# Editing an antibody against ThiS

The target is thiamine biosynthesis protein ThiS from Pseudomonadota: MPRIAFTTHLEALGPVDPTPYAARTVDELLKAVAADYPRITAYVLDDQRRVRKHIAIFVDDVMQPRETALATLLDDDSEVYVMQALSGG

The starting antibody Fv, with VH and VL each numbered sequentially, is: VH: QVQLVQSGAEVKKPGASVKVSCKGSGYTFSEFFMHWVRQAPGQRLEWIGEILPALGPPYYNQKFKGRVTLTVDISASTAYMELSSLRSEDTAVYYCARGGPNNDNKTTPAVWGQGTLVTVSS VL: DVVMTQSPLSLPVTPGEPASISCRSSQSLQTRNGLNLLNWYLQKPGQSPQLLIYGASNRASGVPDRFSGSGSGTDFTLKISRVEAEDVGVYYCMQGFDYPDTFGQGTKVEIK

This is the structural model for those sequences.
């Protein structure tokens, strides 16, 4: 199963320790996490279900473009990391 | 000790705006949710919205239809709630409340300020 | 919005007697891993709300053990094993599962 971790600055929103969930895309992964952390969707995604400008999602250390991040395919070894994006950068 | 101290009571006319401050001490301000809740006389508590200062963007109760703005000043450890286009039904005590410290209560309003009475009358 | 319904709305008590307050939600408040996002507050006369119980059954720091919470899903109960004079006030349940956070109507506990 892919694993997801949030930076310690976002500990209130999602798991900080790498946590496995059954998912084949980043979208499925976030939905699975939301079942444990109901506020996560509101803070990670905008009302059009795009990754918010203040959020960066990494898959295997590669930052995903916010417009296509949810469609990114995951395998059993995938490591997903969520953090705040730097302002203006 | 964790403490939230709010600004003093305000009297406003309909159509005006009010900005209530909430200064936190005794904890790392940026790492905890700050909630805003109000209570009109004789009514139940009503959630206004929340902000996680480390992230920045707030989340609002849609009932307020863009009349509310939540902001923070991390260097001053202070949260602000601004409510515009005031109506008589906005007369209430406004509370700030910090989330809990544990993984199972981080989003729970846990430590409350003393409240700020806002009176809207002509 | 999730509707929170408390019963009774008024609860006169004699000191030393037990008290029980019910809270029902219009949808389940239970996460996949079994947490119930239901809180209980006491608002004493002229004071700010005080957190008593979080996660349906966990006492907040400093809350006496005469207060206990139970329930899951949609039905929750706050119990006071022996009411003391300082326990008077309005008790609110609150859900934090779905936006916006919502409170029950309140239960006014007073000495008869």
């Amino acid at each position: 199963m892919p694993r997801i971790a949030f930076t310690t600055h976002l500990e209130a929103l999602g798991p900080v320790d790498p946590t496995p969930y059954a998912a084949r895309t980043v979208d499925e992964l976030l939905k699975a996490v939301a079942a444990d952390y109901p506020r996560i969707t509101a803070y990670v995604l905008d009302d059009q279900r795009r990754v918010r400008k203040h959020i960066a999602i990494f898959v295997d250390d590669v930052m995903q473009p916010r417009e296509t991040a949810l469609a990114t395919l995951l395998d059993d070894d995938s490591e997903v990391y969520v953090m705040q994006a730097l302002s203006g950068g | 000790q964790v403490q939230l101290v709010q600004s003093g009571a305000e009297v406003k006319k309909p159509g005006a705006s009010v900005k209530v401050s909430c200064k936190g001490s005794g904890y790392t301000f940026s790492e905890f949710f700050m909630h805003w809740v109000r209570q009109a006389p004789g009514q139940r508590l009503e959630w206004i919205g929340e902000i996680l200062p480390a992230l920045g963007p707030p989340y609002y109760n849609q009932k307020f239809k863009g009349r509310v703005t939540l902001t923070v000043d991390i260097s001053a450890s202070t949260a602000y709630m601004e409510l515009s286009s005031l109506r008589s039904e906005d007369t209430a005590v406004y509370y700030c409340a910090r989330g809990g410290p544990n993984n199972d209560n981080k989003t729970t309003p846990a430590v409350w300020g003393q409240g700020t009475l806002v009176t809207v009358s002509s | 919005d999730v509707v929170m319904t408390q019963s009774p709305l008024s609860l006169p008590v004699t000191p030393g007697e037990p008290a029980s307050i019910s809270c029902r939600s219009s949808q389940s408040l239970q996460t996949r891993n079994g947490l119930n996002l239901l809180n209980w507050y006491l608002q004493k006369p002229g004071q700010s709300p005080q957190l008593l119980i979080y996660g349906a059954s966990n006492r907040a720091s400093g809350v006496p053990d005469r207060f206990s919470g139970s329930g899951s899903g949609t039905d929750f109960t706050l119990k006071i094993s022996r009411v003391e004079a300082e326990d008077v006030g309005v008790y609110y349940c609150m859900q934090g599962f779905d936006y916006p956070d919502t409170f029950g109507q309140g239960t006014k506990v007073e000495i008869k």

All structures and binding changes here are computed predictions, not measurements.

## VH P57Q

Q: VH Pro57, in CDR-H2, rests against target His54. Can P57Q be regarded as beneficial for engaging the target?

A: Yes, it is predicted to be beneficial, and this mutant replaces the start as the reference, the best design so far. Glutamine hydrogen-bonds to target His54 and the Ala42 backbone, and touches Tyr43 and Arg52. Proline's side chain cannot form such bonds, which probably explains the gain.

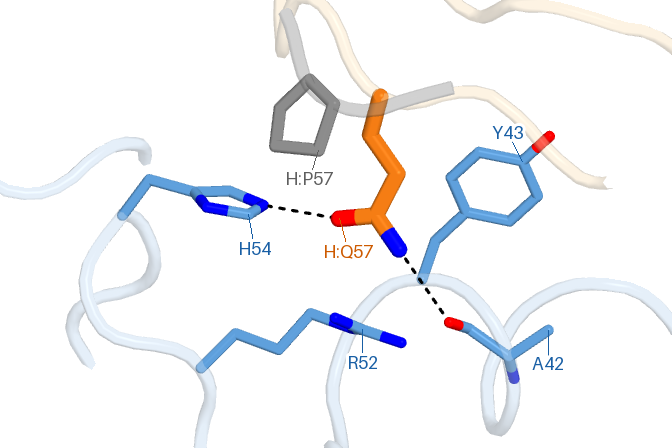
VH P57Q with target Ala42, Tyr43, Arg52 and His54 (old side chain gray, new orange, target blue). Only one of the repeated predictions is pictured each time, with dashes for its possible hydrogen bonds; the text goes by what most predictions agree on, which may be fewer bonds.

## VH F33W

Q: VH Phe33, in CDR-H1, sits among target Ala12, Leu13, Arg39 and Tyr43. Is the F33W mutant a stronger binder than the reference?

A: No, it is predicted to be far weaker. No reliable bound arrangement emerges. The larger ring may not fit between these helical residues.

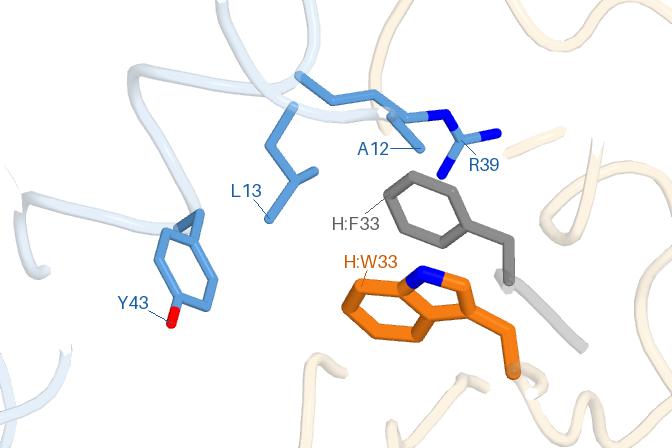
VH F33W with target Ala12, Leu13, Arg39 and Tyr43.

## VH E50Y and VL F97I

Q: VH Glu50, in CDR-H2, forms a salt bridge with target Arg39 and a hydrogen bond with Tyr43. VL Phe97, in CDR-L3, grazes target Pro38. How do E50Y and F97I together affect the bound state?

A: The modelled bound state is greatly destabilised, and the antibody cannot be placed with confidence. Losing the salt bridge is a plausible cause, though the two edits cannot be separated.

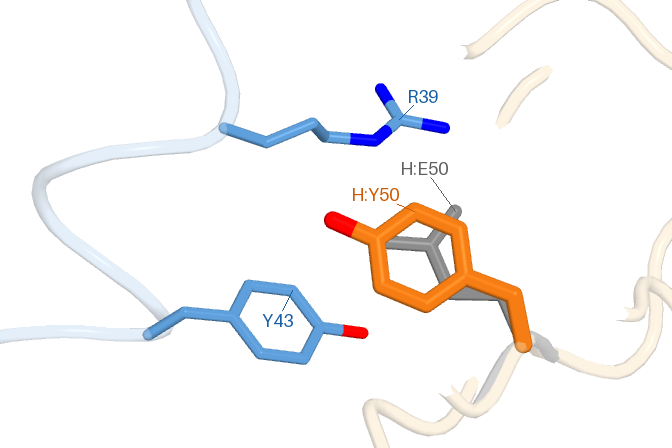
VH E50Y, overlaid on the reference, with target Arg39 and Tyr43.

## VH F33A

Q: F33A removes the VH Phe33 ring that meets target Ala12, Leu13, Arg39 and Tyr43. Does it reduce affinity?

A: Yes, predicted affinity falls sharply, and the binding geometry becomes uncertain. Alanine probably leaves a hollow where tryptophan is too bulky, suggesting that this site needs a close match in size.

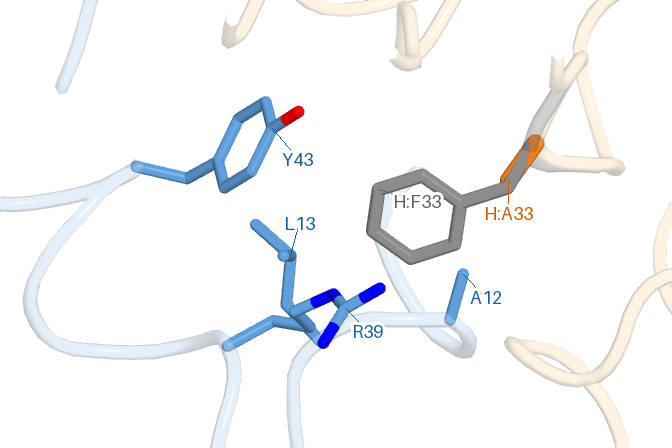
VH F33A, overlaid on the reference, with target Ala12, Leu13, Arg39 and Tyr43.

## VH L52G

Q: VH Leu52, in CDR-H2, lies against target Leu13 and Tyr43. Is L52G harmful or helpful?

A: Very harmful, the prediction suggests. Glycine keeps no lasting contact, and the antibody sits differently on the target. The edit likely empties part of a hydrophobic cluster and may also loosen the loop.

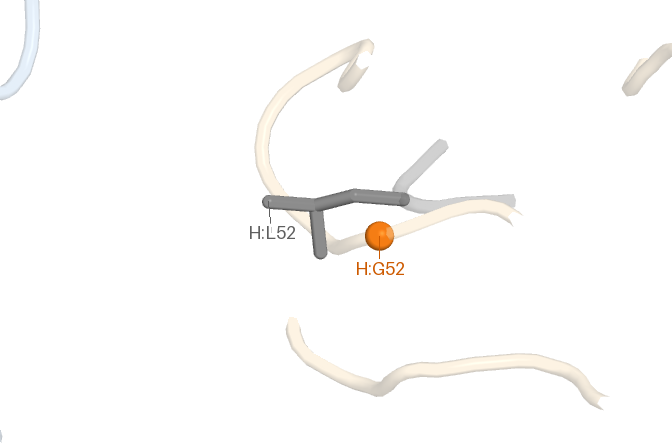
VH L52G, with reference and mutant superimposed.

## VH E50D

Q: E50D shortens VH Glu50, the partner of target Arg39 and Tyr43, while keeping its charge. Can it be regarded as beneficial?

A: No, it is predicted to be highly detrimental. There is no trustworthy complex to inspect, but charge alone seems insufficient. The carboxylate may need glutamate's extra methylene to reach both partners.

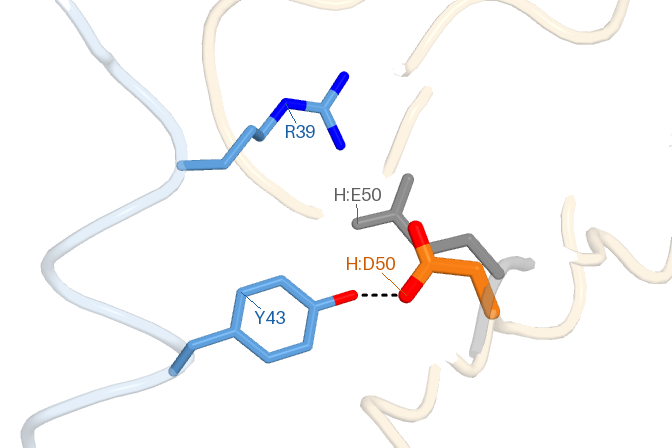
VH E50D with target Arg39 and Tyr43.

## VL R32M and VL N33H

Q: In CDR-L1, VL Arg32 touches target Ala35, and VL Asn33 hydrogen-bonds to target Asp36. Is the mutant with R32M and N33H a stronger binder than the reference?

A: No, it is computed to be weaker. Both new residues keep those interactions, so the contacts do not explain the decline. Removing a positive charge near target Asp36 might contribute.

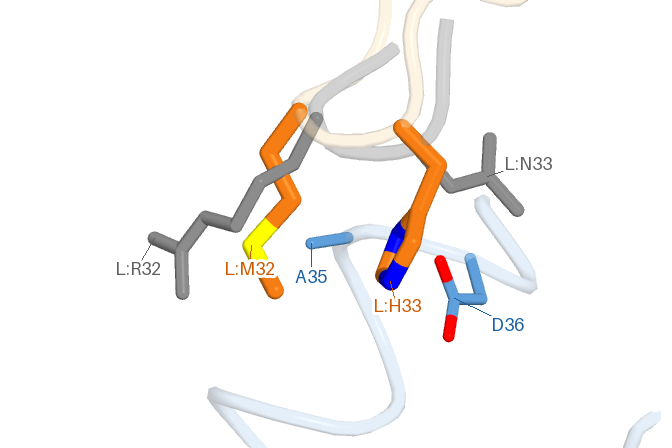
VL R32M and N33H with target Ala35 and Asp36.

## VH L55Y

Q: VH Leu55, in CDR-H2, nestles among target Leu10, Tyr43, His54 and Ile55. How would you characterise the impact of L55Y on the bound state?

A: It is destabilised in the model. Tyrosine meets target Gln84 instead, the antibody shifts, and VH Phe33 and Glu50 lose their packing against target Arg39. The recess probably suits a branched aliphatic group better than a long ring with a polar tip.

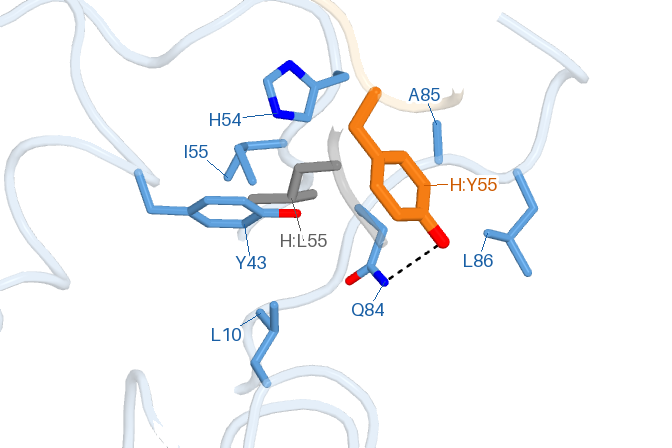
VH L55Y with target Leu10, Tyr43, His54, Ile55 and Gln84.

## VH E31Y and VL L37D

Q: VH Glu31, in CDR-H1, lies near the like charge of target Glu11, while VL Leu37, in CDR-L1, leans on target Pro38. Do E31Y and L37D reduce affinity?

A: No, predicted affinity stays about the same, and the reference is kept. Tyrosine contacts target Thr8, His9 and Glu11, but aspartate only brushes Pro38, and VL Arg32 and Asn33 lose some packing. A gain on VH may offset a loss on VL.

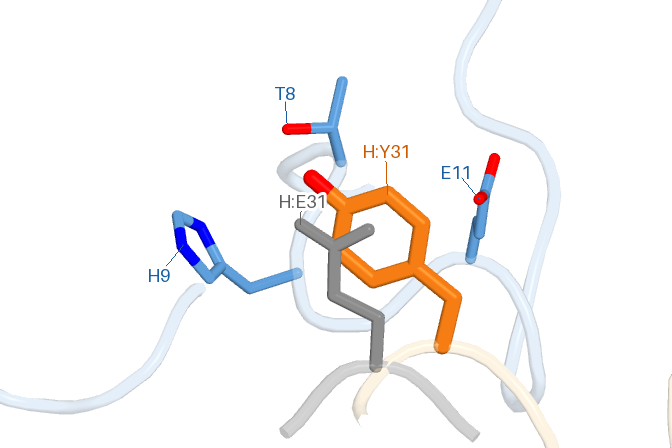
VH E31Y with target Thr8, His9 and Glu11.

## VL D101Q

Q: VL Asp101, in CDR-L3, provides a second salt bridge to target Arg39. Is D101Q harmful or helpful?

A: Harmful, according to the model. Neutral glutamine makes only slight contact with the arginine, which appears to prefer a negative partner from each antibody chain.

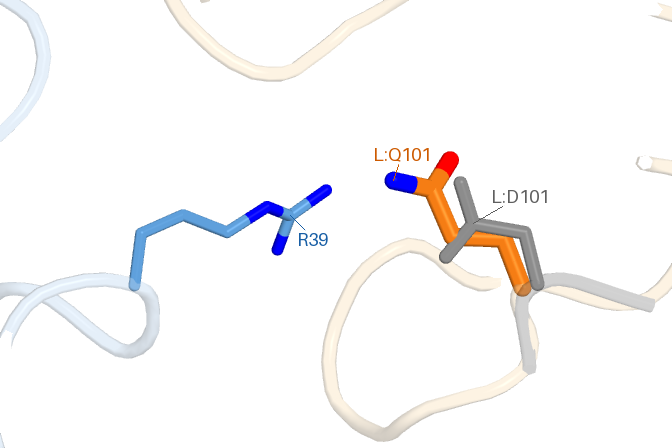
VL D101Q with target Arg39.

## VH F33P and VL D101G

Q: VH Phe33 contacts target Ala12, Leu13, Arg39 and Tyr43, and VL Asp101 pairs with that same arginine. Can F33P with D101G be regarded as beneficial?

A: No, the pair is predicted to be strongly detrimental. Neither new residue holds on to the target, the antibody shifts, and VH Leu55 loses target Tyr43. Other single edits at both positions are unfavourable, so each change may contribute.

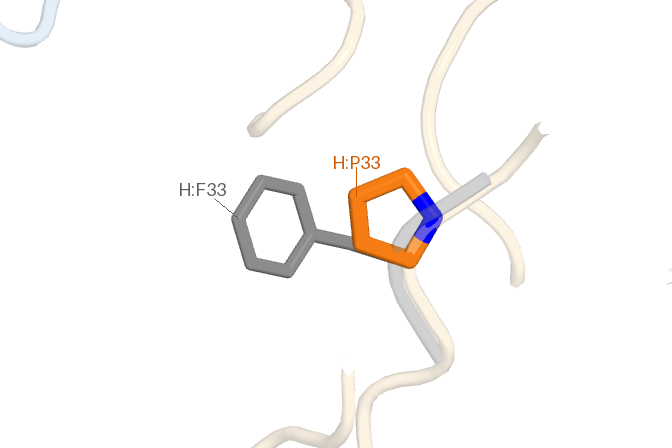
VH F33P, with reference and mutant superimposed.

## VL L37M

Q: VL Leu37 lies against target Pro38. Is the L37M mutant a stronger binder than the reference?

A: No, it is predicted to be about equivalent and is not carried forward. Methionine makes the same contact, suggesting that either nonpolar side chain can cover the proline ring.

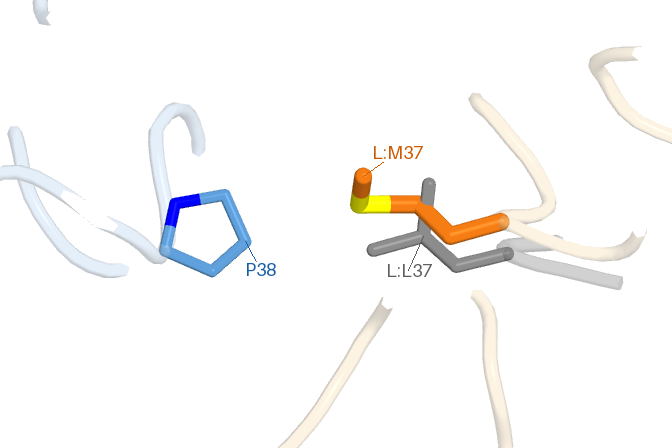
VL L37M with target Pro38.

## VL L35R

Q: VL Leu35, in CDR-L1, has no persistent contact with the target. What does L35R do to the bound state?

A: The modelled bound state is stabilised, and this mutant becomes the reference. Arginine hydrogen-bonds to the backbone of target Asp36. VL Thr31 also gains contact with target Pro38, although VL Tyr99 loses a hydrogen bond to target Arg39. The long, positive side chain probably helps by reaching a carbonyl at the end of a target helix.

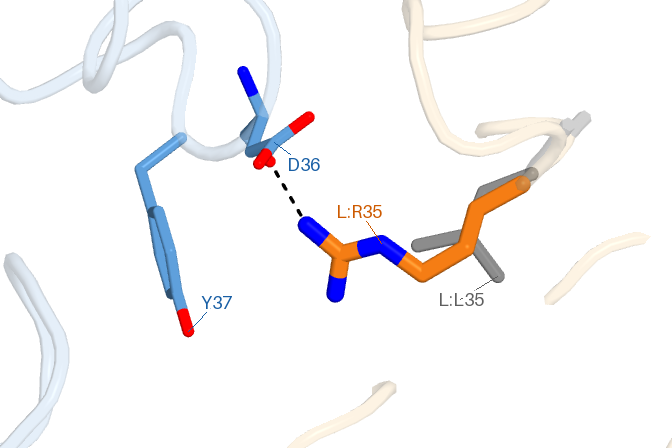
VL L35R with target Asp36 and Tyr37.

## VH E31L and VH N103E

Q: VH Glu31 now skims target His9 and Ala12, and VH Asn103, in CDR-H3, just reaches target Glu11. Do E31L and N103E reduce affinity?

A: No, they raise predicted affinity, and both enter the reference. Leucine settles against target His9, and the new glutamate hydrogen-bonds to target Tyr37. Added packing, the new bond or removal of an acid near target Glu11 could each help, but neither edit is tested alone.

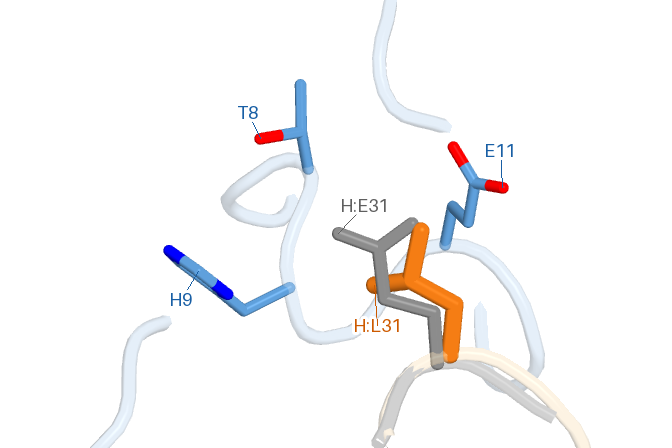
VH E31L with target Thr8, His9 and Glu11.

## VL R32N and VL Y99W

Q: VL Arg32 touches target Ala35 and shares a backbone hydrogen bond with it. VL Tyr99, in CDR-L3, contacts target Ala42 and Arg39, again hydrogen-bonding to the latter. Are R32N and Y99W together harmful or helpful?

A: Very harmful, by this prediction. Asparagine preserves the Ala35 contacts. Tryptophan adds contact with target Tyr43 but lacks the bond to Arg39, while VH Leu52 loses target Tyr43 and VH Gln57 loses its bond to target His54. The larger ring may disturb the central cluster, though losing the charge of VL Arg32 could also matter.

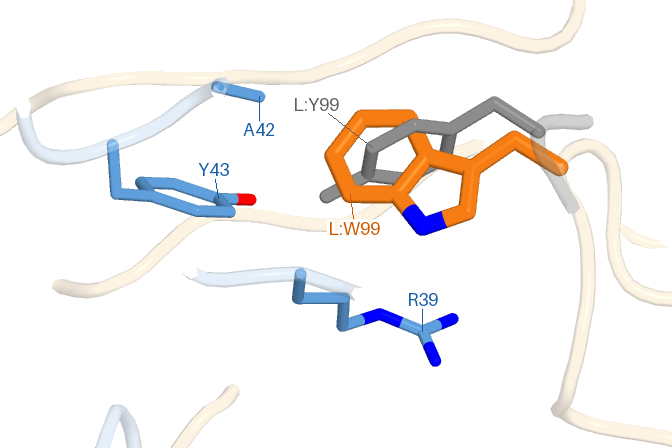
VL Y99W with target Arg39, Ala42 and Tyr43.

## What ThiS wants from a binder

The best design carries VH E31L, P57Q and N103E with VL L35R, and is predicted to bind far better than the start: VH: QVQLVQSGAEVKKPGASVKVSCKGSGYTFSLFFMHWVRQAPGQRLEWIGEILPALGQPYYNQKFKGRVTLTVDISASTAYMELSSLRSEDTAVYYCARGGPNEDNKTTPAVWGQGTLVTVSS VL: DVVMTQSPLSLPVTPGEPASISCRSSQSLQTRNGRNLLNWYLQKPGQSPQLLIYGASNRASGVPDRFSGSGSGTDFTLKISRVEAEDVGVYYCMQGFDYPDTFGQGTKVEIK

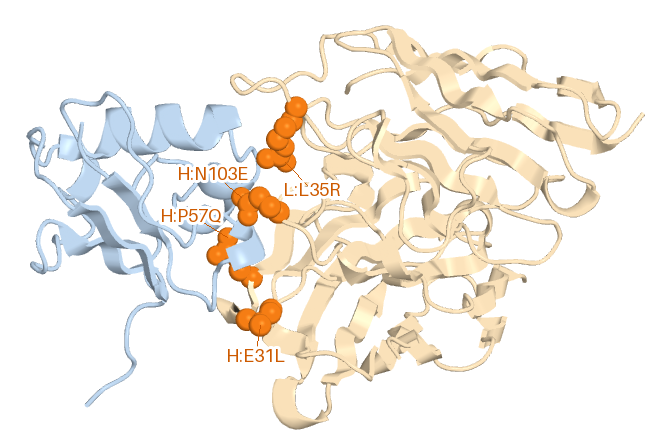
The final complex, with the target pale blue, the antibody pale orange and side chains that differ from the start as orange spheres.

The predictions favour a closely fitted hydrophobic cluster around target Leu13 and Tyr43, made of phenylalanine at VH 33 and leucines at VH 52 and 55. Beside it, target Arg39 is best served by two acids, VH Glu50 and VL Asp101, with glutamate's length apparently essential at VH 50.

Around this centre, the model favours side chains that add hydrogen bonds: glutamine at VH 57 and arginine at VL 35. Glutamate at VH 103 and leucine at VH 31 are favoured as a pair, and VL 37 accepts leucine or methionine.

The predictions argue against enlarging or shrinking VH Phe33, stripping away VH Leu52, placing tyrosine at VH 55, shortening VH Glu50 or neutralising either partner of target Arg39. They also favour keeping VL Arg32, Asn33 and Tyr99, though that evidence comes only from paired edits.